Interviewer: The target is a bacterial DUF1311 domain-containing protein, with this sequence: MRFACLLMAGCLGTVALQVQAATGYSQEYIQCMNFSYGKTAKLQKCVKKELKAQNKRLKKNYKTYLELNAGYRNNIRDQHTVWQRKLSQQCKLTMNTQYAQIKQGQCALEMVKDQANLYQSRSYRAGV

The starting minibinder is: SEEDELEENLFVAEQLLDFLKEVLKDNGGKMSEEQKRELISKMEKLIKRIPELKERLKEEREKNQ

Computed backbone of the complex, before any changes:
Amino acid sequence: MRFACLLMAGCLGTVALQVQAATGYSQEYIQCMNFSYGKTAKLQKCVKKELKAQNKRLKKNYKTYLELNAGYRNNIRDQHTVWQRKLSQQCKLTMNTQYAQIKQGQCALEMVKDQANLYQSRSYRAGV
Amino acid sequence: SEEDELEENLFVAEQLLDFLKEVLKDNGGKMSEEQKRELISKMEKLIKRIPELKERLKEEREKNQ
Repeated sequence: MRFACLLMAGCLGTVALQVQAATGYSQEYIQCMNFSYGKTAKLQKCVKKELKAQNKRLKKNYKTYLELNAGYRNNIRDQHTVWQRKLSQQCKLTMNTQYAQIKQGQCALEMVKDQANLYQSRSYRAGV
Repeated sequence: SEEDELEENLFVAEQLLDFLKEVLKDNGGKMSEEQKRELISKMEKLIKRIPELKERLKEEREKNQ
């Protein structure tokens, strides 16, 4: 068991670092997902914590995107509002169970992380 | 119960597989061949495990009738 855990951690450590850099998810979330095996309560905590972090990241990246594109603020705000409506429509809570709450949270997390990535990417290109 | 544990294990396995599919779809072109092999190996283990969990769950439900 000890060396089996060590081997798994070593293999996952390499994948976790590259997945974090490529996805925009935190290293903590990737590790949390890998160690949530068989435990819905742990999975729910992973998702809730990462969603909080990604919402903060989205807010920061949105502000930076607005600041760097001052002449397009109204268009950017309108697009953000459309995205918020899409989030609400796609990530509905289907029933009031823990499983449904986890699925809704994962839906929201993916959309928020992707939108934060998009605003980050657009902000860096605008600096050219 | 054993049924509840199997349901929980199955749910978590399915969510982890969905997560790894998302990672591969969105970032596969940015990953090294070694990284892709490691990711695919983990996915293959889950793809094998999920039907096993489903069958065990079916058997357990039949016992509890």

Designer: All structures and binding effects here are computed, and would take experiments to confirm.

Interviewer: The binder's E22, in helix 1, hydrogen-bonds to target Y25 and forms a salt bridge with K113, but lies near the acidic E110 and D114. With E to K at position 22, would the complex be more or less stable?

Designer: About equally stable in the prediction, so the start remains the running best. Lysine pairs with target E110 but gives up Y25 and K113, and a few contacts elsewhere lapse. Gains and losses probably cancel.

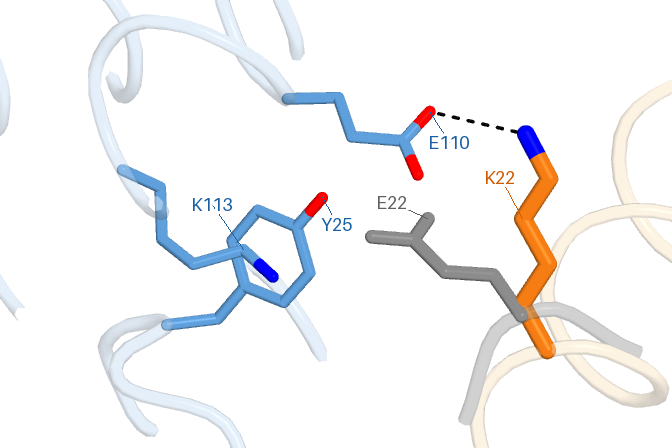
E to K at position 22, with the old side chain gray, the new one orange and target Y25, E110 and K113 blue. Here and below, any dashes link polar atoms that lie close in one sampled model; a bond that most other predictions lack is treated as absent in the text.

Interviewer: In helix 2, the binder's E38 rests on target V15. Would the variant with E to I at position 38 bind less well than the running best?

Designer: No, it is predicted to bind about as well, and the change isn't kept. Isoleucine touches the same V15, so its greater hydrophobicity seems to add little.

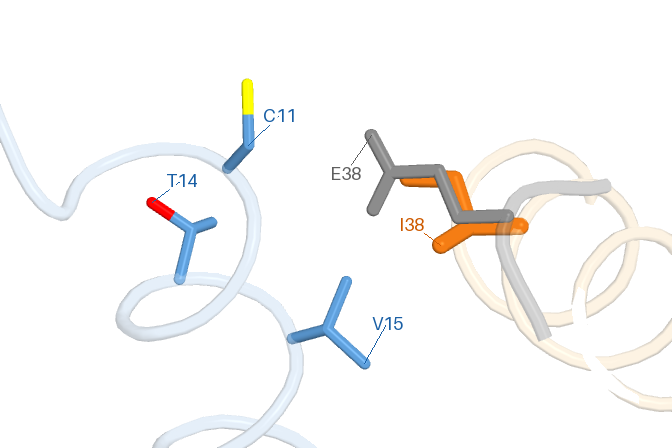
E to I at position 38, beside target C11, T14 and V15.

Interviewer: Back in helix 1, the binder's V12 lies against target G38, K39 and T40. Weaker or stronger with V to W at position 12?

Designer: Far weaker, by prediction, so valine stays. No reliable bound structure emerges. A bulky indole may not fit where this target loop runs into a helix.

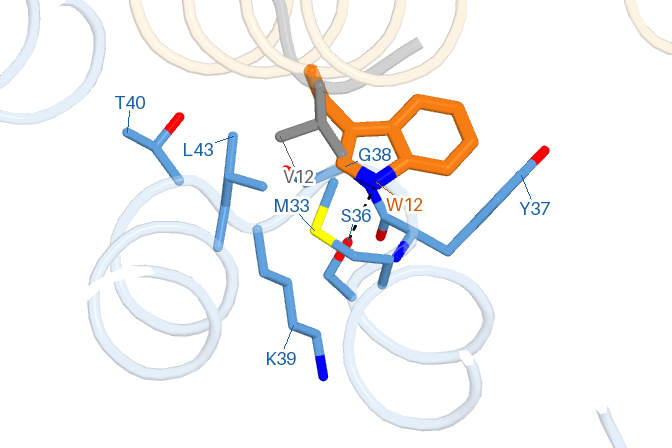
V to W at position 12, with target G38, K39, T40 and their neighbours.

Interviewer: The binder's Q15, midway along helix 1, touches target L43 and Q106. After Q to F at position 15, does binding go down?

Designer: No, predicted binding goes up sharply, and this variant becomes the running best. Phenylalanine keeps those contacts and also reaches target V47 and I102. The binder shifts, with its F11 leaving target L43 and its V12 leaving K39 and T40. A nonpolar ring likely suits this hydrophobic patch between target helices much better than a polar amide.

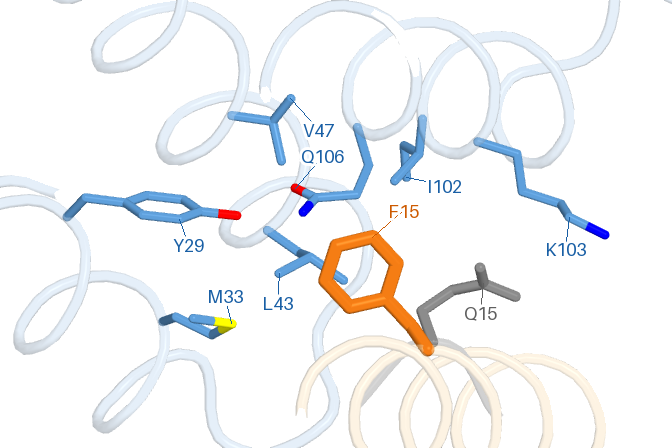
Q to F at position 15, among target L43, V47, I102 and Q106.

Interviewer: One turn along, the binder's F19 contacts target V19, Y25 and M33. Assume F to A at position 19. Is binding predicted to drop?

Designer: Yes, it is predicted to drop steeply, and F19 is retained. The variant cannot be placed on the target with confidence. Presumably a methyl group leaves bare the nonpolar surface that the ring covers.

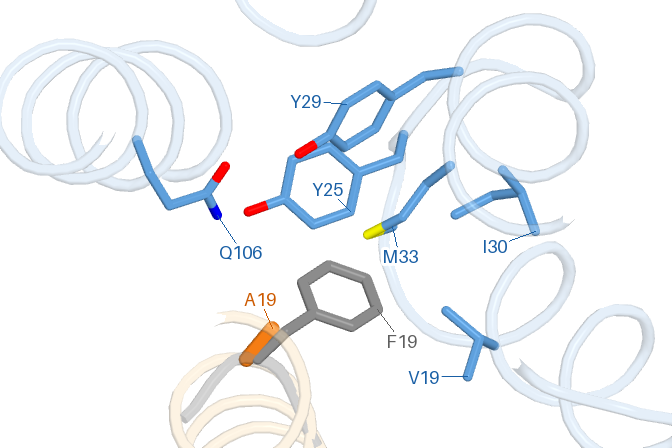
F to A at position 19, overlaid on the earlier design's pose, with target V19, Y25 and M33.

Interviewer: The binder's F15 sits against target L43, V47, I102 and Q106. Would F to M at position 15 count as affinity-maturing?

Designer: No, it erodes predicted affinity and is set aside. Methionine touches target L43, K103 and Q106 but misses V47 and I102, although the binder's F11 and V12 recover their earlier contacts. A flexible chain probably fills the patch less fully than a ring.

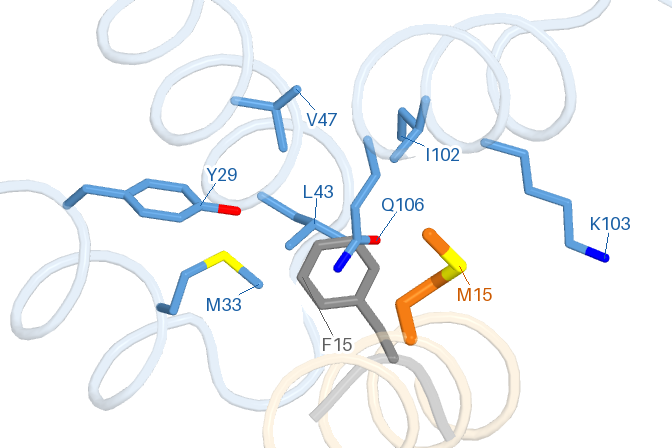
F to M at position 15, with target L43, V47, I102, K103 and Q106.

Interviewer: Starting from that same F15 and its contacts, would F to I at position 15 make the complex more or less stable?

Designer: Much less stable, as computed, so phenylalanine stays. There is no dependable bound arrangement to inspect. Isoleucine is hydrophobic, but it may be too short, and branch too near the backbone, to stand in for the ring.

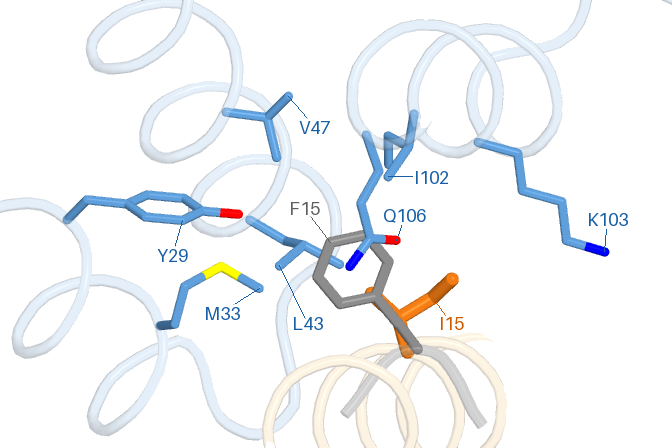
F to I at position 15, near target L43, V47, I102 and Q106.

Interviewer: Early in helix 1, the binder's E8 lies along target G38, K39 and T40. It hydrogen-bonds to the side chain and backbone of T40, and through its own backbone to Y99. Would E to L at position 8 make it bind less well?

Designer: Yes, far less well in the prediction, and E8 is kept. The binder settles differently, with leucine against target T40, L43, Y99 and I102 and those hydrogen bonds gone. Glutamate likely anchors it at the start of the target's helix, which a nonpolar side chain cannot do in the same way.

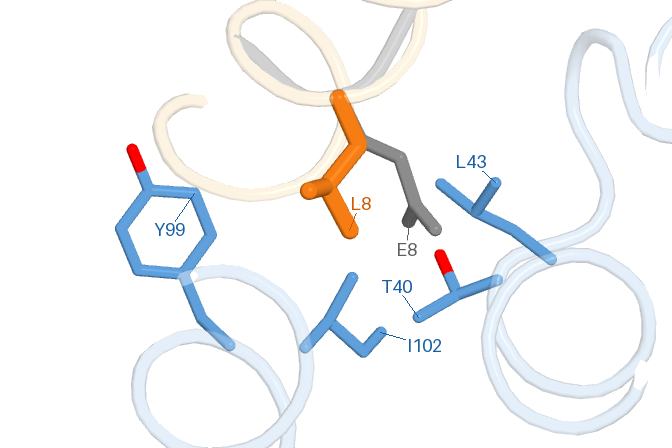
E to L at position 8, with the old binder overlaid on the new pose beside target T40, L43, Y99 and I102.

Interviewer: Return to the binder's F15, on target L43, V47, I102 and Q106. Weaker or stronger with F to V at position 15?

Designer: Predicted to be far weaker, so the running best stands. Valine packs only against target L43, with a backbone hydrogen bond to Q106. The binder shifts and its D18 pairs with target K103, but that apparently cannot make up for the lost reach.

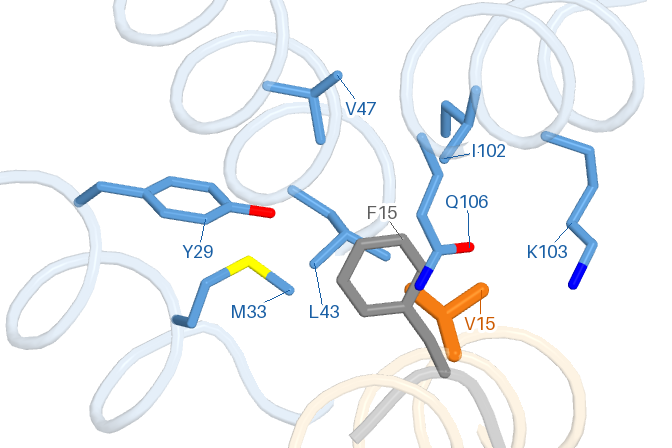
F to V at position 15, with target L43, V47, I102 and Q106.

Interviewer: The binder's K25, late in helix 1, has no consistent contact with the target. After K to R at position 25, does binding go down?

Designer: No, predicted binding goes up, and R25 joins F15 in the running best. Arginine forms a salt bridge with target E110, perhaps because its longer side chain and broad guanidinium group reach the carboxylate more easily. The binder's F15 also picks up target M33, and its L16 meets target C11.

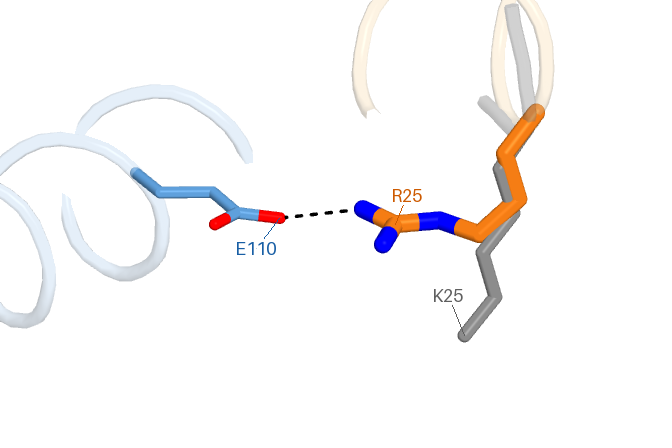
K to R at position 25, with target E110.

Interviewer: The binder's F15 now touches target M33 as well as L43, V47, I102 and Q106. Assume F to I at position 15 in this background. Is binding predicted to drop?

Designer: Yes, a large drop is predicted, and F15 stays. Isoleucine contacts target L43, K103 and Q106 but not M33, V47 or I102. The binder gains a salt bridge from its D26 to target K113 and a hydrogen bond from its Q35 to target Q18, yet these seem a poor substitute for the ring's packing.

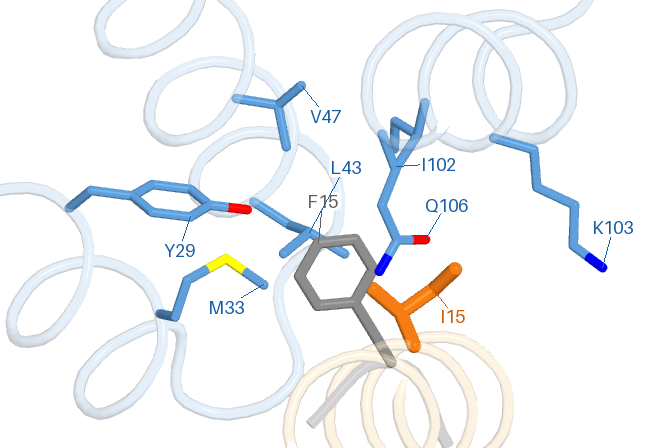
F to I at position 15, among target M33, L43, V47, I102, K103 and Q106.

Interviewer: The binder's E22 still bonds to target Y25 and K113, close to the negative E110 and D114. Would E to R at position 22 be affinity-maturing?

Designer: Yes, predicted affinity improves greatly, making this the running best. Arginine forms a salt bridge with target E110 and lies against Y25 and Q106. The binder shifts, bringing its V12 to target L43, its F19 to Y29 and its V23 to I30, while its N9 and L16 lose contacts. Lysine also paired with E110 without a predicted gain, albeit in an earlier background, so the benefit probably comes from charge and packing together.

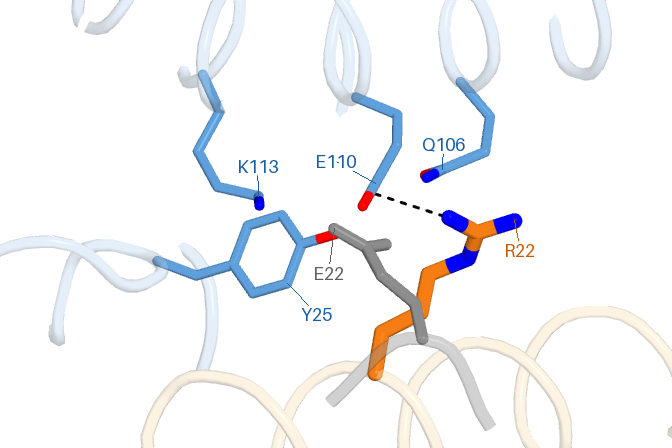
E to R at position 22, with target Y25, Q106, E110 and K113.

Interviewer: With the binder's R22 engaging target Y25, Q106 and E110, would R to M at position 22 leave the complex more or less stable?

Designer: Far less stable in the prediction, so arginine is kept. Methionine only grazes target Y25 and E110, the salt bridge disappears, and the binder moves so that its F15 loses target V47. Length without charge appears insufficient.

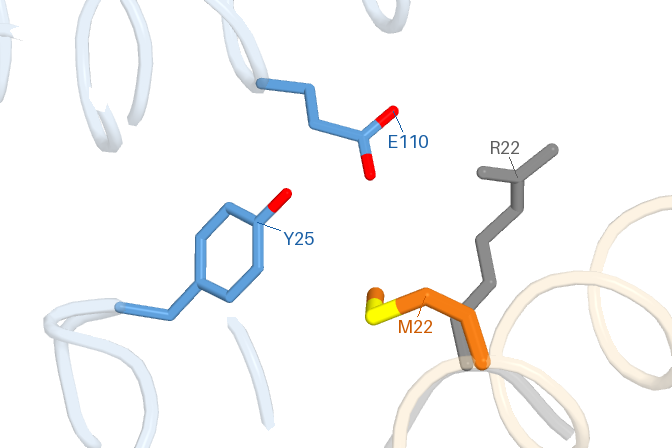
R to M at position 22, with the old binder overlaid on the new pose near target Y25 and E110.

Interviewer: The binder's F11, in helix 1, nestles against target T40, Y99, I102 and K103. Would the variant with F to A at position 11 bind less well?

Designer: Yes, it is expected to bind much less well, and F11 stays. No convincing complex is predicted. The ring spans two target helices, and alanine is probably too small to do so.

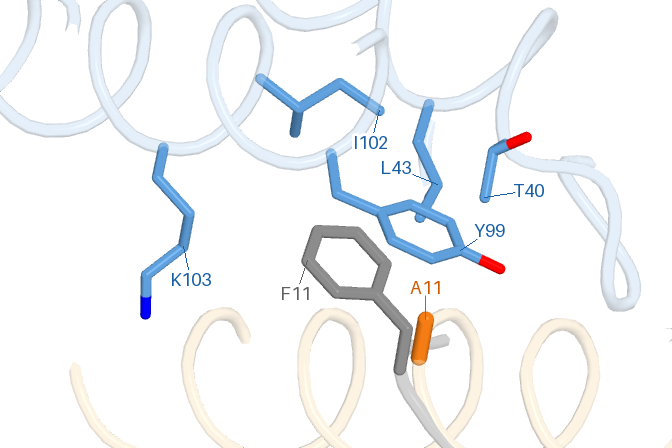
F to A at position 11, overlaid on the earlier design's pose, with target T40, Y99, I102 and K103.

Interviewer: At the far end of helix 1, the binder's K30 touches target Q20. Weaker or stronger with K to N at position 30?

Designer: Neither, by prediction, so the change isn't carried forward. Asparagine makes no lasting contact, which suggests that touching this target loop contributes little.

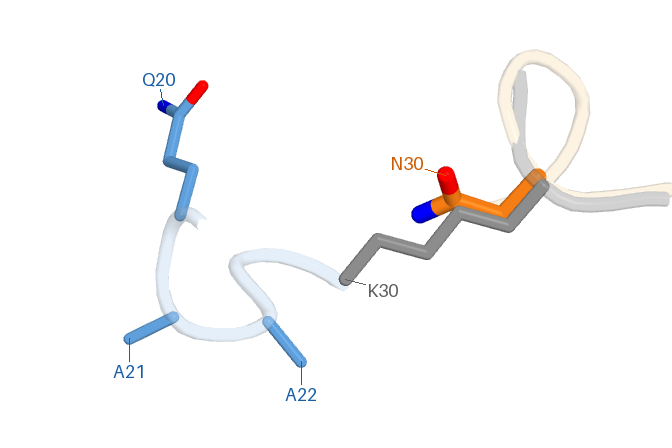
K to N at position 30, beside target Q20, A21 and A22.

Interviewer: Nearby, the binder's N27 rests on target G24 and hydrogen-bonds to the backbone of Y25. After N to L at position 27, does binding go down?

Designer: Yes, predicted binding falls a long way, and N27 stays. Leucine touches target T23 instead, and its side chain cannot make the hydrogen bond. The binder shifts, gaining some contacts earlier in the helix, while its R22 comes off target Y25 and Q106. The amide likely holds this end in register.

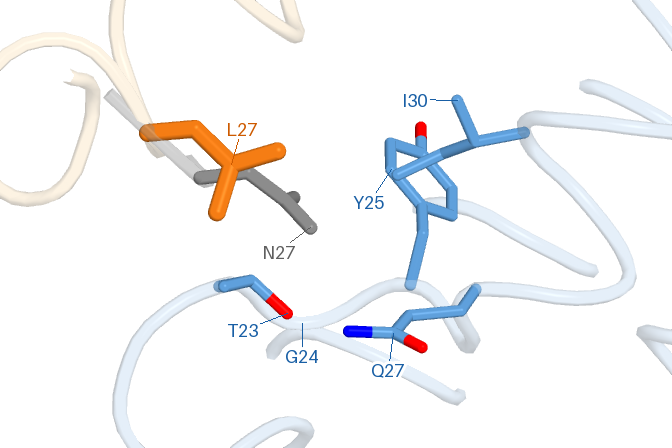
N to L at position 27, with target T23, G24 and Y25.

Interviewer: Take the binder's K30 again, against target Q20, and assume K to F at position 30. Is binding predicted to drop?

Designer: No, it is predicted to stay level, and lysine remains. The ring just brushes target A22 and T23, apparently finding no pocket to fill.

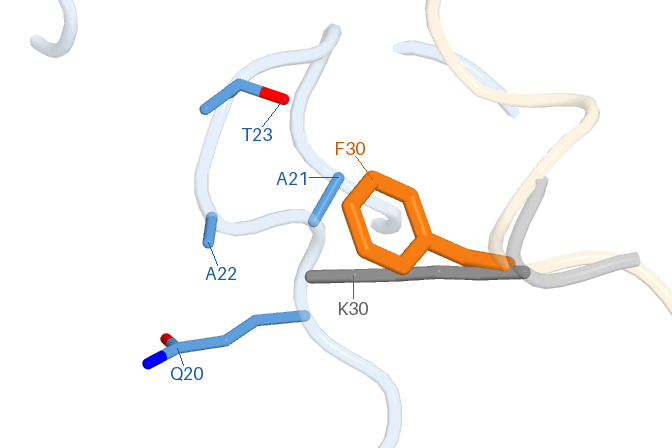
K to F at position 30, beside target Q20, A21, A22 and T23.

Interviewer: Which design comes out best overall?

Designer: The one combining Q to F at position 15, K to R at position 25 and E to R at position 22. It is predicted to bind far better than the start, with a confidently modelled interface. Its sequence is: SEEDELEENLFVAEFLLDFLKRVLRDNGGKMSEEQKRELISKMEKLIKRIPELKERLKEEREKNQ

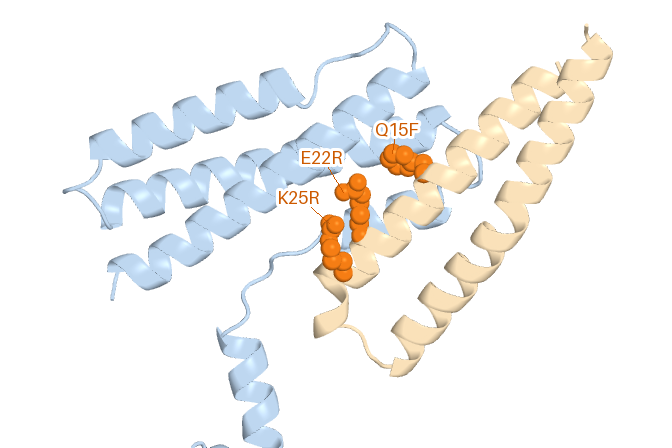
The final complex, with the target pale blue, the binder pale orange and the side chains that differ from the start as orange spheres.

Interviewer: What does this target want from a binder?

Designer: The predictions favor a helix with an aromatic face and polar anchors at both ends. The binder's F11, F15 and F19 form that face, with F15 reaching across target M33, L43, V47 and I102. The anchors are the binder's E8, hydrogen-bonded to target T40, and its N27, bonded to the backbone of target Y25. Arginines at binder positions 22 and 25 suit target E110, with R22 adding packing to charge.

The predictions argue against alanine at binder positions 11 and 19, methionine and especially isoleucine or valine at 15, tryptophan for the compact valine at 12, methionine at 22, and leucine at either anchor. The changes tried at positions 30 and 38 make little predicted difference.